The target is the BAG domain-containing protein of Basidiobolus meristosporus CBS 931.73.

Target sequence: MSTLQITWKRQRFHLAYTEPTLATTTLAHLKRQCSEITGVPIHAMKLSVTGAVMKDDSATLASYGLRPGSKVTLIGNKSEEALHSSGSNEEGRLISQIQGLLDKTHREITPKLREFEGEVHNYVTNPSNSDLKQRGKLTNLRNYLNEQLMQALFALDGVVCSSEFDRARNTRKAAVKETQMILDRLDAASAKLSDVKEHQ

Starting minibinder sequence: SEEERRAREEYLRLLAIGEEIEREHPELLRSFAASVRLYEERLGEIDEEELPKRAPRLRAYLKSIAARIADPEEREAAIRALDA

All structures and binding effects described here are computed, not measured.

The variant with binder Arg42 to Lys and Leu58 to Ile should bind the target less avidly than the starting design. In helix 3, Arg42 only grazes target Val160, whereas lysine forms a salt bridge with target Asp157. In helix 4, isoleucine keeps the leucine's contact with target Phe154 and adds Met150. Binder Asp47 loses its packing against target Lys173, but the contacts do not clearly explain the decline. The starting design remains the current lead.

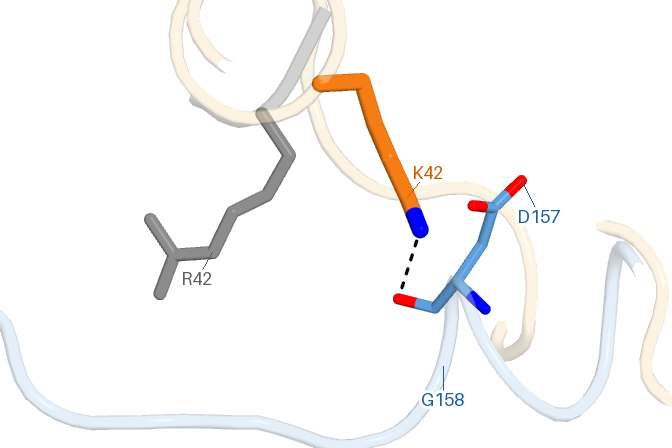
Arg42 to Lys near target Asp157 and Gly158, with the old binder overlaid on the new pose, the old side chain gray, the new one orange and target residues blue. In every panel, a dashed line is a polar contact in that particular model; the text goes by what most predictions agree on, which may be fewer bonds.

Bearing Ser64 to Asp, the binder is predicted to bind more strongly. This helix 4 serine has no lasting contact, while aspartate forms a salt bridge with target Arg142. Binder Glu49 also pairs with target Lys173, and target Glu147 trades its salt bridge with binder Arg68 for a hydrogen bond with binder Tyr61. The gain probably comes from giving Arg142 an oppositely charged partner. This variant becomes the current lead.

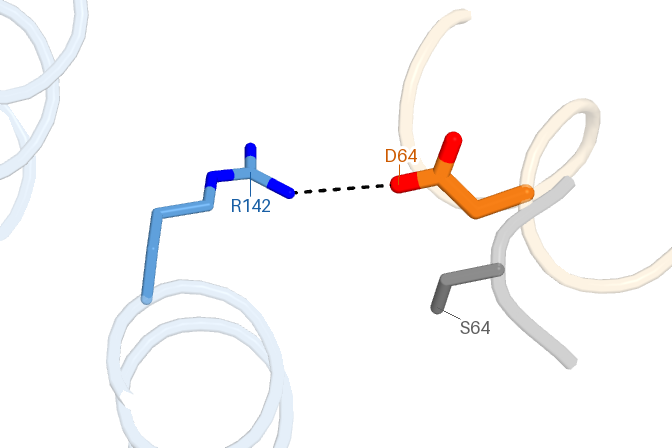
Ser64 to Asp beside target Arg142.

For the binder carrying Leu29 to Ile, the modelled association is about on par with the current lead. Neither side chain at this loop position holds a contact with the target, so exchanging similar hydrophobic residues plausibly matters little. Leucine stays.

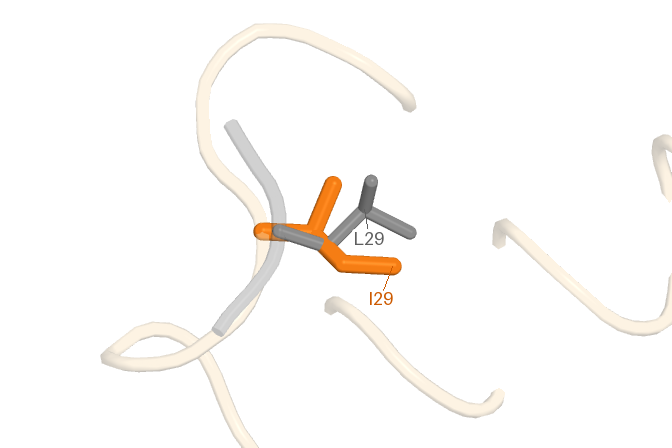
Leu29 to Ile, with the old binder overlaid on the new pose and no target residue near enough to draw.

Carrying Glu50 to Gln, the binder forms a predicted interaction that roughly matches that of the current lead. The helix 4 glutamate rests against target Lys177, whereas glutamine hydrogen-bonds to the backbone of target Lys173. The pose moves, and binder Arg42 settles against target Asp157. The charge at position 50 thus seems dispensable, but the replacement is not kept.

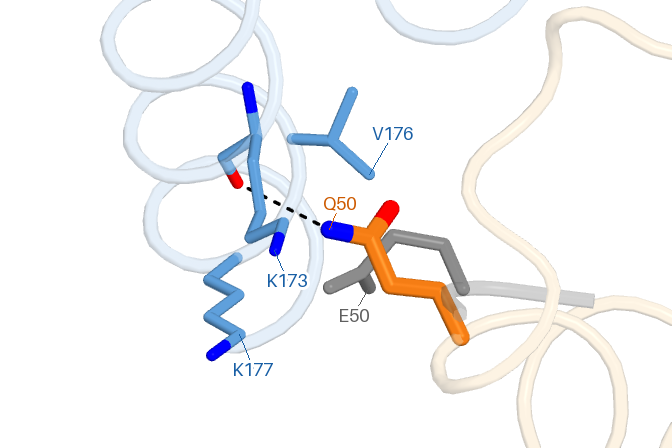
Glu50 to Gln near target Lys173, Val176 and Lys177, with the old binder overlaid on the new pose.

Together, Arg54 to Asn, Leu58 to Phe and Asp64 to Glu are computed to hurt binding severely. Asparagine in helix 4 hydrogen-bonds to target Gln180 but gives up the arginine's salt bridge with target Asp157, and binder Arg57 loses its own bond to Gln180. Phenylalanine touches target Met150 as well as Phe154, and Glu64 still pairs with target Arg142. The lost charge pair is a plausible cause, though it is not tested alone. The current lead stands.

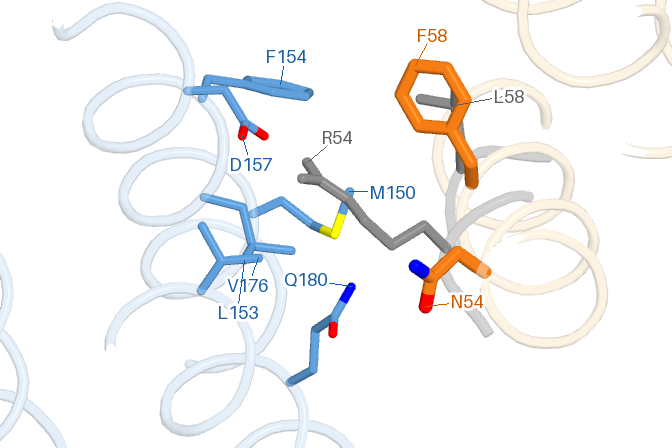
Arg54 to Asn and Leu58 to Phe near target Met150, Phe154, Asp157 and Gln180.

The variant with Ala16 to Glu, Leu38 to Gly and Glu50 to Asp should bind more avidly than the current lead. Position 16, in helix 1, makes no stable contact before or after. Glycine removes the loop leucine's packing on target Asp157, and the shorter Asp50 leaves target Lys177 and only brushes Val176 and Gln180. In helix 2, however, binder Ser35 gains a hydrogen bond to target Gln151 and binder Val36 meets target Phe154. A more flexible loop may let this helix seat better, but no single replacement can take the credit. All three are carried forward.

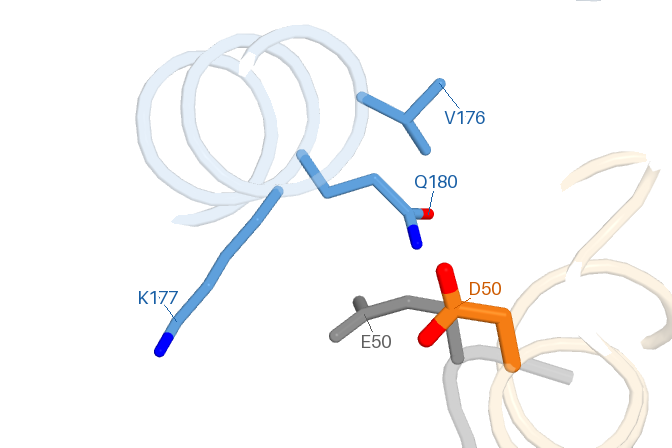
Glu50 to Asp near target Val176, Lys177 and Gln180.

Bearing Glu10 to Asp and Glu45 to Gln, the binder is expected to bind more strongly. Position 10, in helix 1, has no persistent contact in either form. In helix 3, Gln45 gives up the glutamate's salt bridges with target Arg169 and Arg172 and instead hydrogen-bonds to Arg172 through its side chain. It preserves the packing on target Val160 and Arg172 and the bond to the backbone of target Cys161. An amide, which both donates and accepts hydrogen bonds, may suit this site beside the target's loop, although the contacts leave the gain largely unexplained. Both replacements enter the current lead.

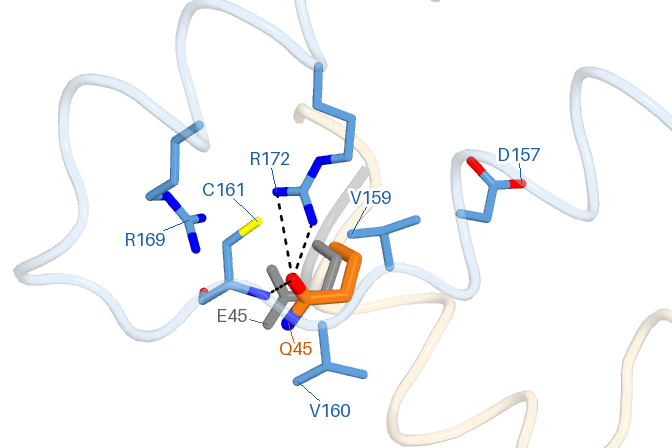
Glu45 to Gln among target Val160, Cys161, Arg169 and Arg172.

For the binder carrying Arg42 to Glu, Gln45 to Glu and Tyr61 to Arg, predicted association is strongly disfavored relative to the current lead. The complex cannot be modelled reliably, so only the old contacts are informative. Arg42 lies against target Asp157 and Gly158, where an acid could be repelled, and Gln45 bonds to target Cys161 and Arg172. Tyr61 covers target Met150 and Phe154, a nonpolar surface that probably suits a ring better than a charge. The variant is discarded.

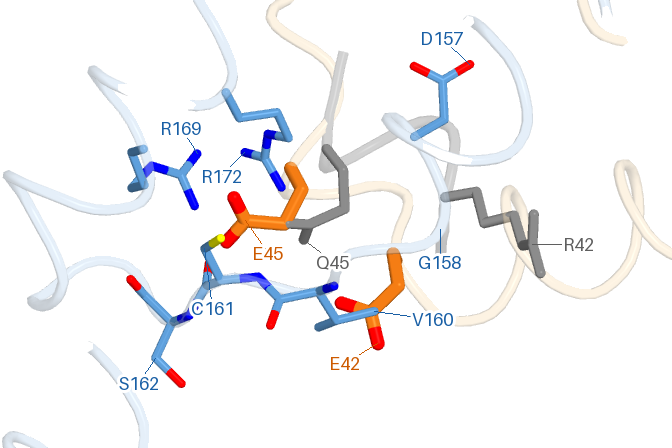
Gln45 to Glu and Arg42 to Glu, overlaid on the earlier design's pose near target Asp157, Val160, Arg169 and Arg172.

Carrying Glu49 to Asp, Arg54 to Tyr and Arg57 to Tyr, the binder forms a far weaker predicted interaction than the current lead. Again no trustworthy pose emerges. In the current lead, these helix 4 residues all form salt bridges: Glu49 with target Lys173, Arg54 with target Asp157, and Arg57 with target Asp184 and Asp187. Neutral tyrosines cannot balance those aspartates, which likely contributes to the loss. None of the replacements is kept.

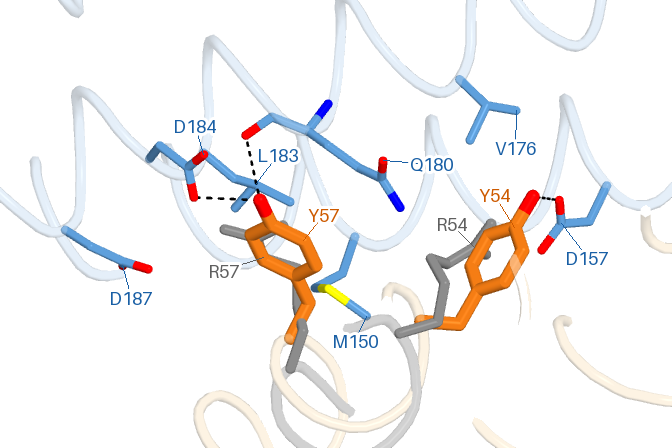
Arg57 to Tyr and Arg54 to Tyr near target Asp157, Gln180, Asp184 and Asp187.

The combination of Gln45 to Glu, Tyr61 to Phe and Asp64 to Ser is predicted to hurt binding. In an altered pose, Glu45 recovers its salt bridges with target Arg169 and Arg172 but loses target Val160 and Cys161. Phe61 still covers target Met150 and Phe154, yet lacks the hydroxyl that bonds to target Glu147. Ser64 forfeits the pairing with target Arg142, a likely contributor given the earlier predicted benefit of aspartate alone. The current lead is unchanged.

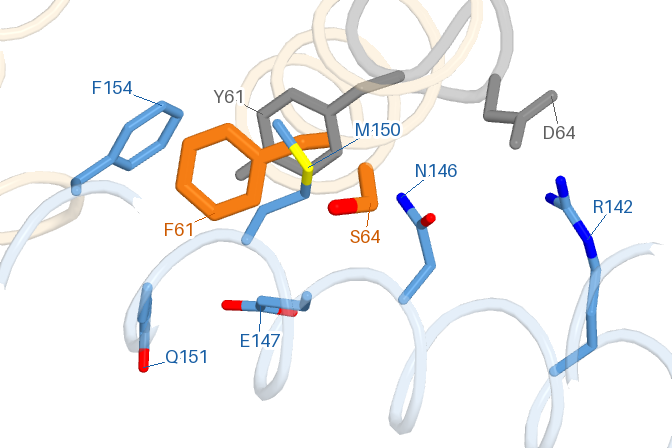
Tyr61 to Phe and Asp64 to Ser near target Arg142, Glu147, Met150 and Phe154.

The variant with Tyr11 to Phe, Lys53 to Arg and Tyr61 to Gly should bind far less avidly than the current lead. In helix 1, Phe11 leans on target Phe154, which the tyrosine only skims, and Arg53 preserves the lysine's salt bridge with target Asp184. Glycine, however, loses the ring's contacts with target Glu147, Met150 and Phe154, and the binder repositions. Uncovering this patch, perhaps while loosening helix 4, is the likeliest cause. The variant is set aside.

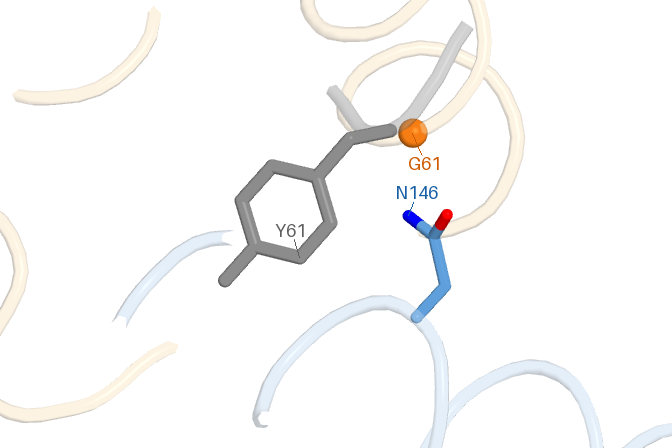
Tyr61 to Gly near target Asn146, with the old binder overlaid on the new pose.

Bearing Ser35 to Val, Leu58 to Trp and Arg68 to Trp, the binder is predicted to bind much less strongly. Valine lacks the serine's hydroxyl for bonding to target Gln151 and hardly reaches target Phe154. Trp58 contacts target Met150 as well as Phe154, while Trp68 loses the arginine's marginal contact with target Asn143. The pose changes and binder Val36 leaves Phe154, suggesting that added bulk crowds the patch. The current lead holds.

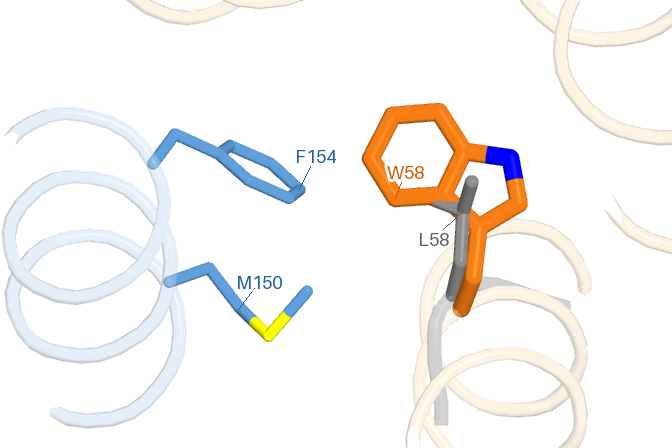
Leu58 to Trp beside target Met150 and Phe154.

For the binder carrying Glu49 to Ile and Arg57 to Met, computed association is heavily disfavored relative to the current lead. Isoleucine loses the salt bridge with target Lys173. Methionine still touches target Leu183, but loses the arginine's contacts with target Met150, Gln180, Asp184 and Asp187. Binder Glu48 gains salt bridges with target Arg169 and Arg172, apparently without making up for these losses. Neither replacement is adopted.

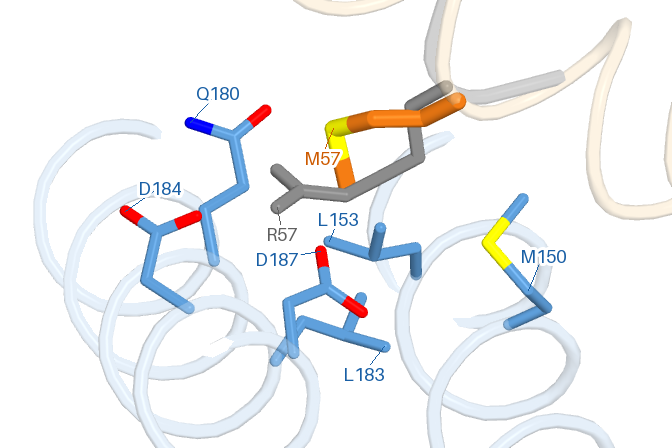
Arg57 to Met near target Met150, Gln180, Leu183, Asp184 and Asp187.

Carrying Lys53 to Tyr, Arg54 to Lys and Leu58 to Asn, the binder forms a predicted interaction much weaker than that of the current lead. The placement is too uncertain to assign new contacts. Tyrosine cannot replace the charge that pairs with target Asp184, lysine may not reproduce the arginine's reach to target Asp157, and polar asparagine is probably a poor partner for target Phe154. The variant is dropped.

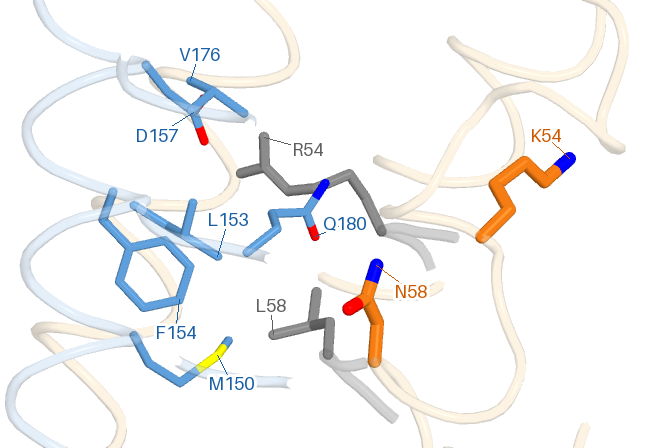
Leu58 to Asn and Arg54 to Lys, overlaid on the earlier design's pose near target Leu153, Phe154 and Asp157.

Together, Glu41 to Arg and Arg54 to Tyr are expected to hurt binding greatly. In helix 3, arginine loses the glutamate's packing on target Val160. Tyr54 rests on target Gln180, abandoning target Leu153 and the salt bridge with Asp157. The binder also moves, and its Ser35 and Gln45 lose their bonds to target Gln151 and Cys161, respectively. Disrupted anchoring around Asp157 may be responsible, and the current lead is retained.

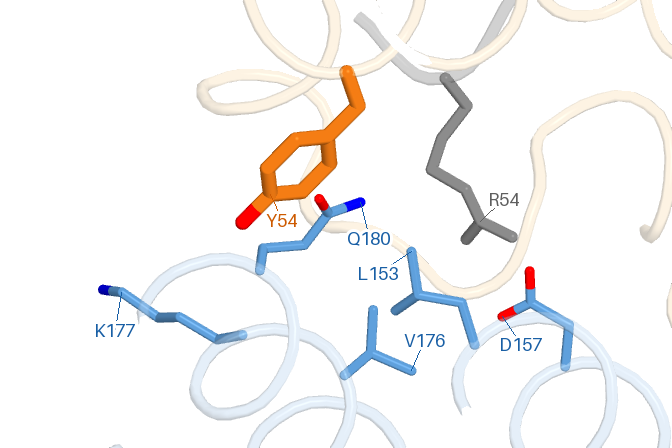
Arg54 to Tyr near target Leu153, Asp157 and Gln180.

The best design overall carries Glu10 to Asp, Ala16 to Glu, Leu38 to Gly, Glu45 to Gln, Glu50 to Asp and Ser64 to Asp. It is predicted to bind far better than the starting design, with a confidently modelled interface.

Final sequence: SEEERRAREDYLRLLEIGEEIEREHPELLRSFAASVRGYEERLGQIDEEDLPKRAPRLRAYLKDIAARIADPEEREAAIRALDA

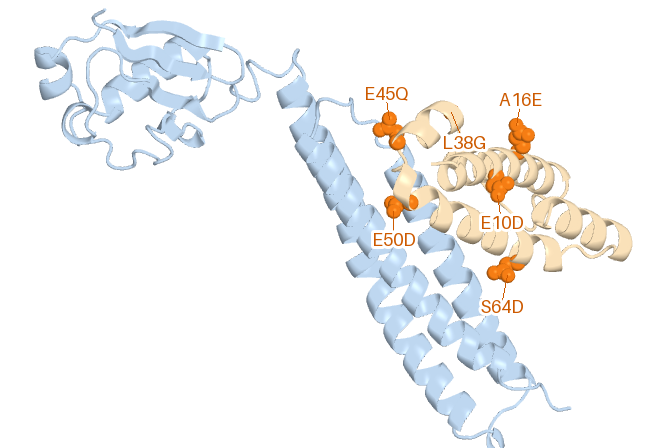
The whole final complex, with the target pale blue, the binder pale orange and side chains that differ from the start as orange spheres.

The predictions favor a binder that covers the target's Met150 and Phe154 patch with Phe32, Val36, Leu58 and Tyr61, while the hydroxyls of binder Ser35 and Tyr61 bond to target Gln151 and Glu147. Around this patch they favor complementary charges: binder Arg54 for target Asp157, Lys53 and Arg57 for the target's Asp184 and Asp187 region, Glu49 for target Lys173, and Asp64 for target Arg142. Beside the target's Val160 loop, the favored design places Glu41, Arg42 and a neutral Gln45.

The predictions disfavor variants that replace either arginine at binder positions 54 and 57, remove the ring at 61, or exchange Leu58 for a branched, bulkier or polar residue, even when new contacts appear. These warnings rest on combined replacements, and only the benefit of Asp64 is isolated.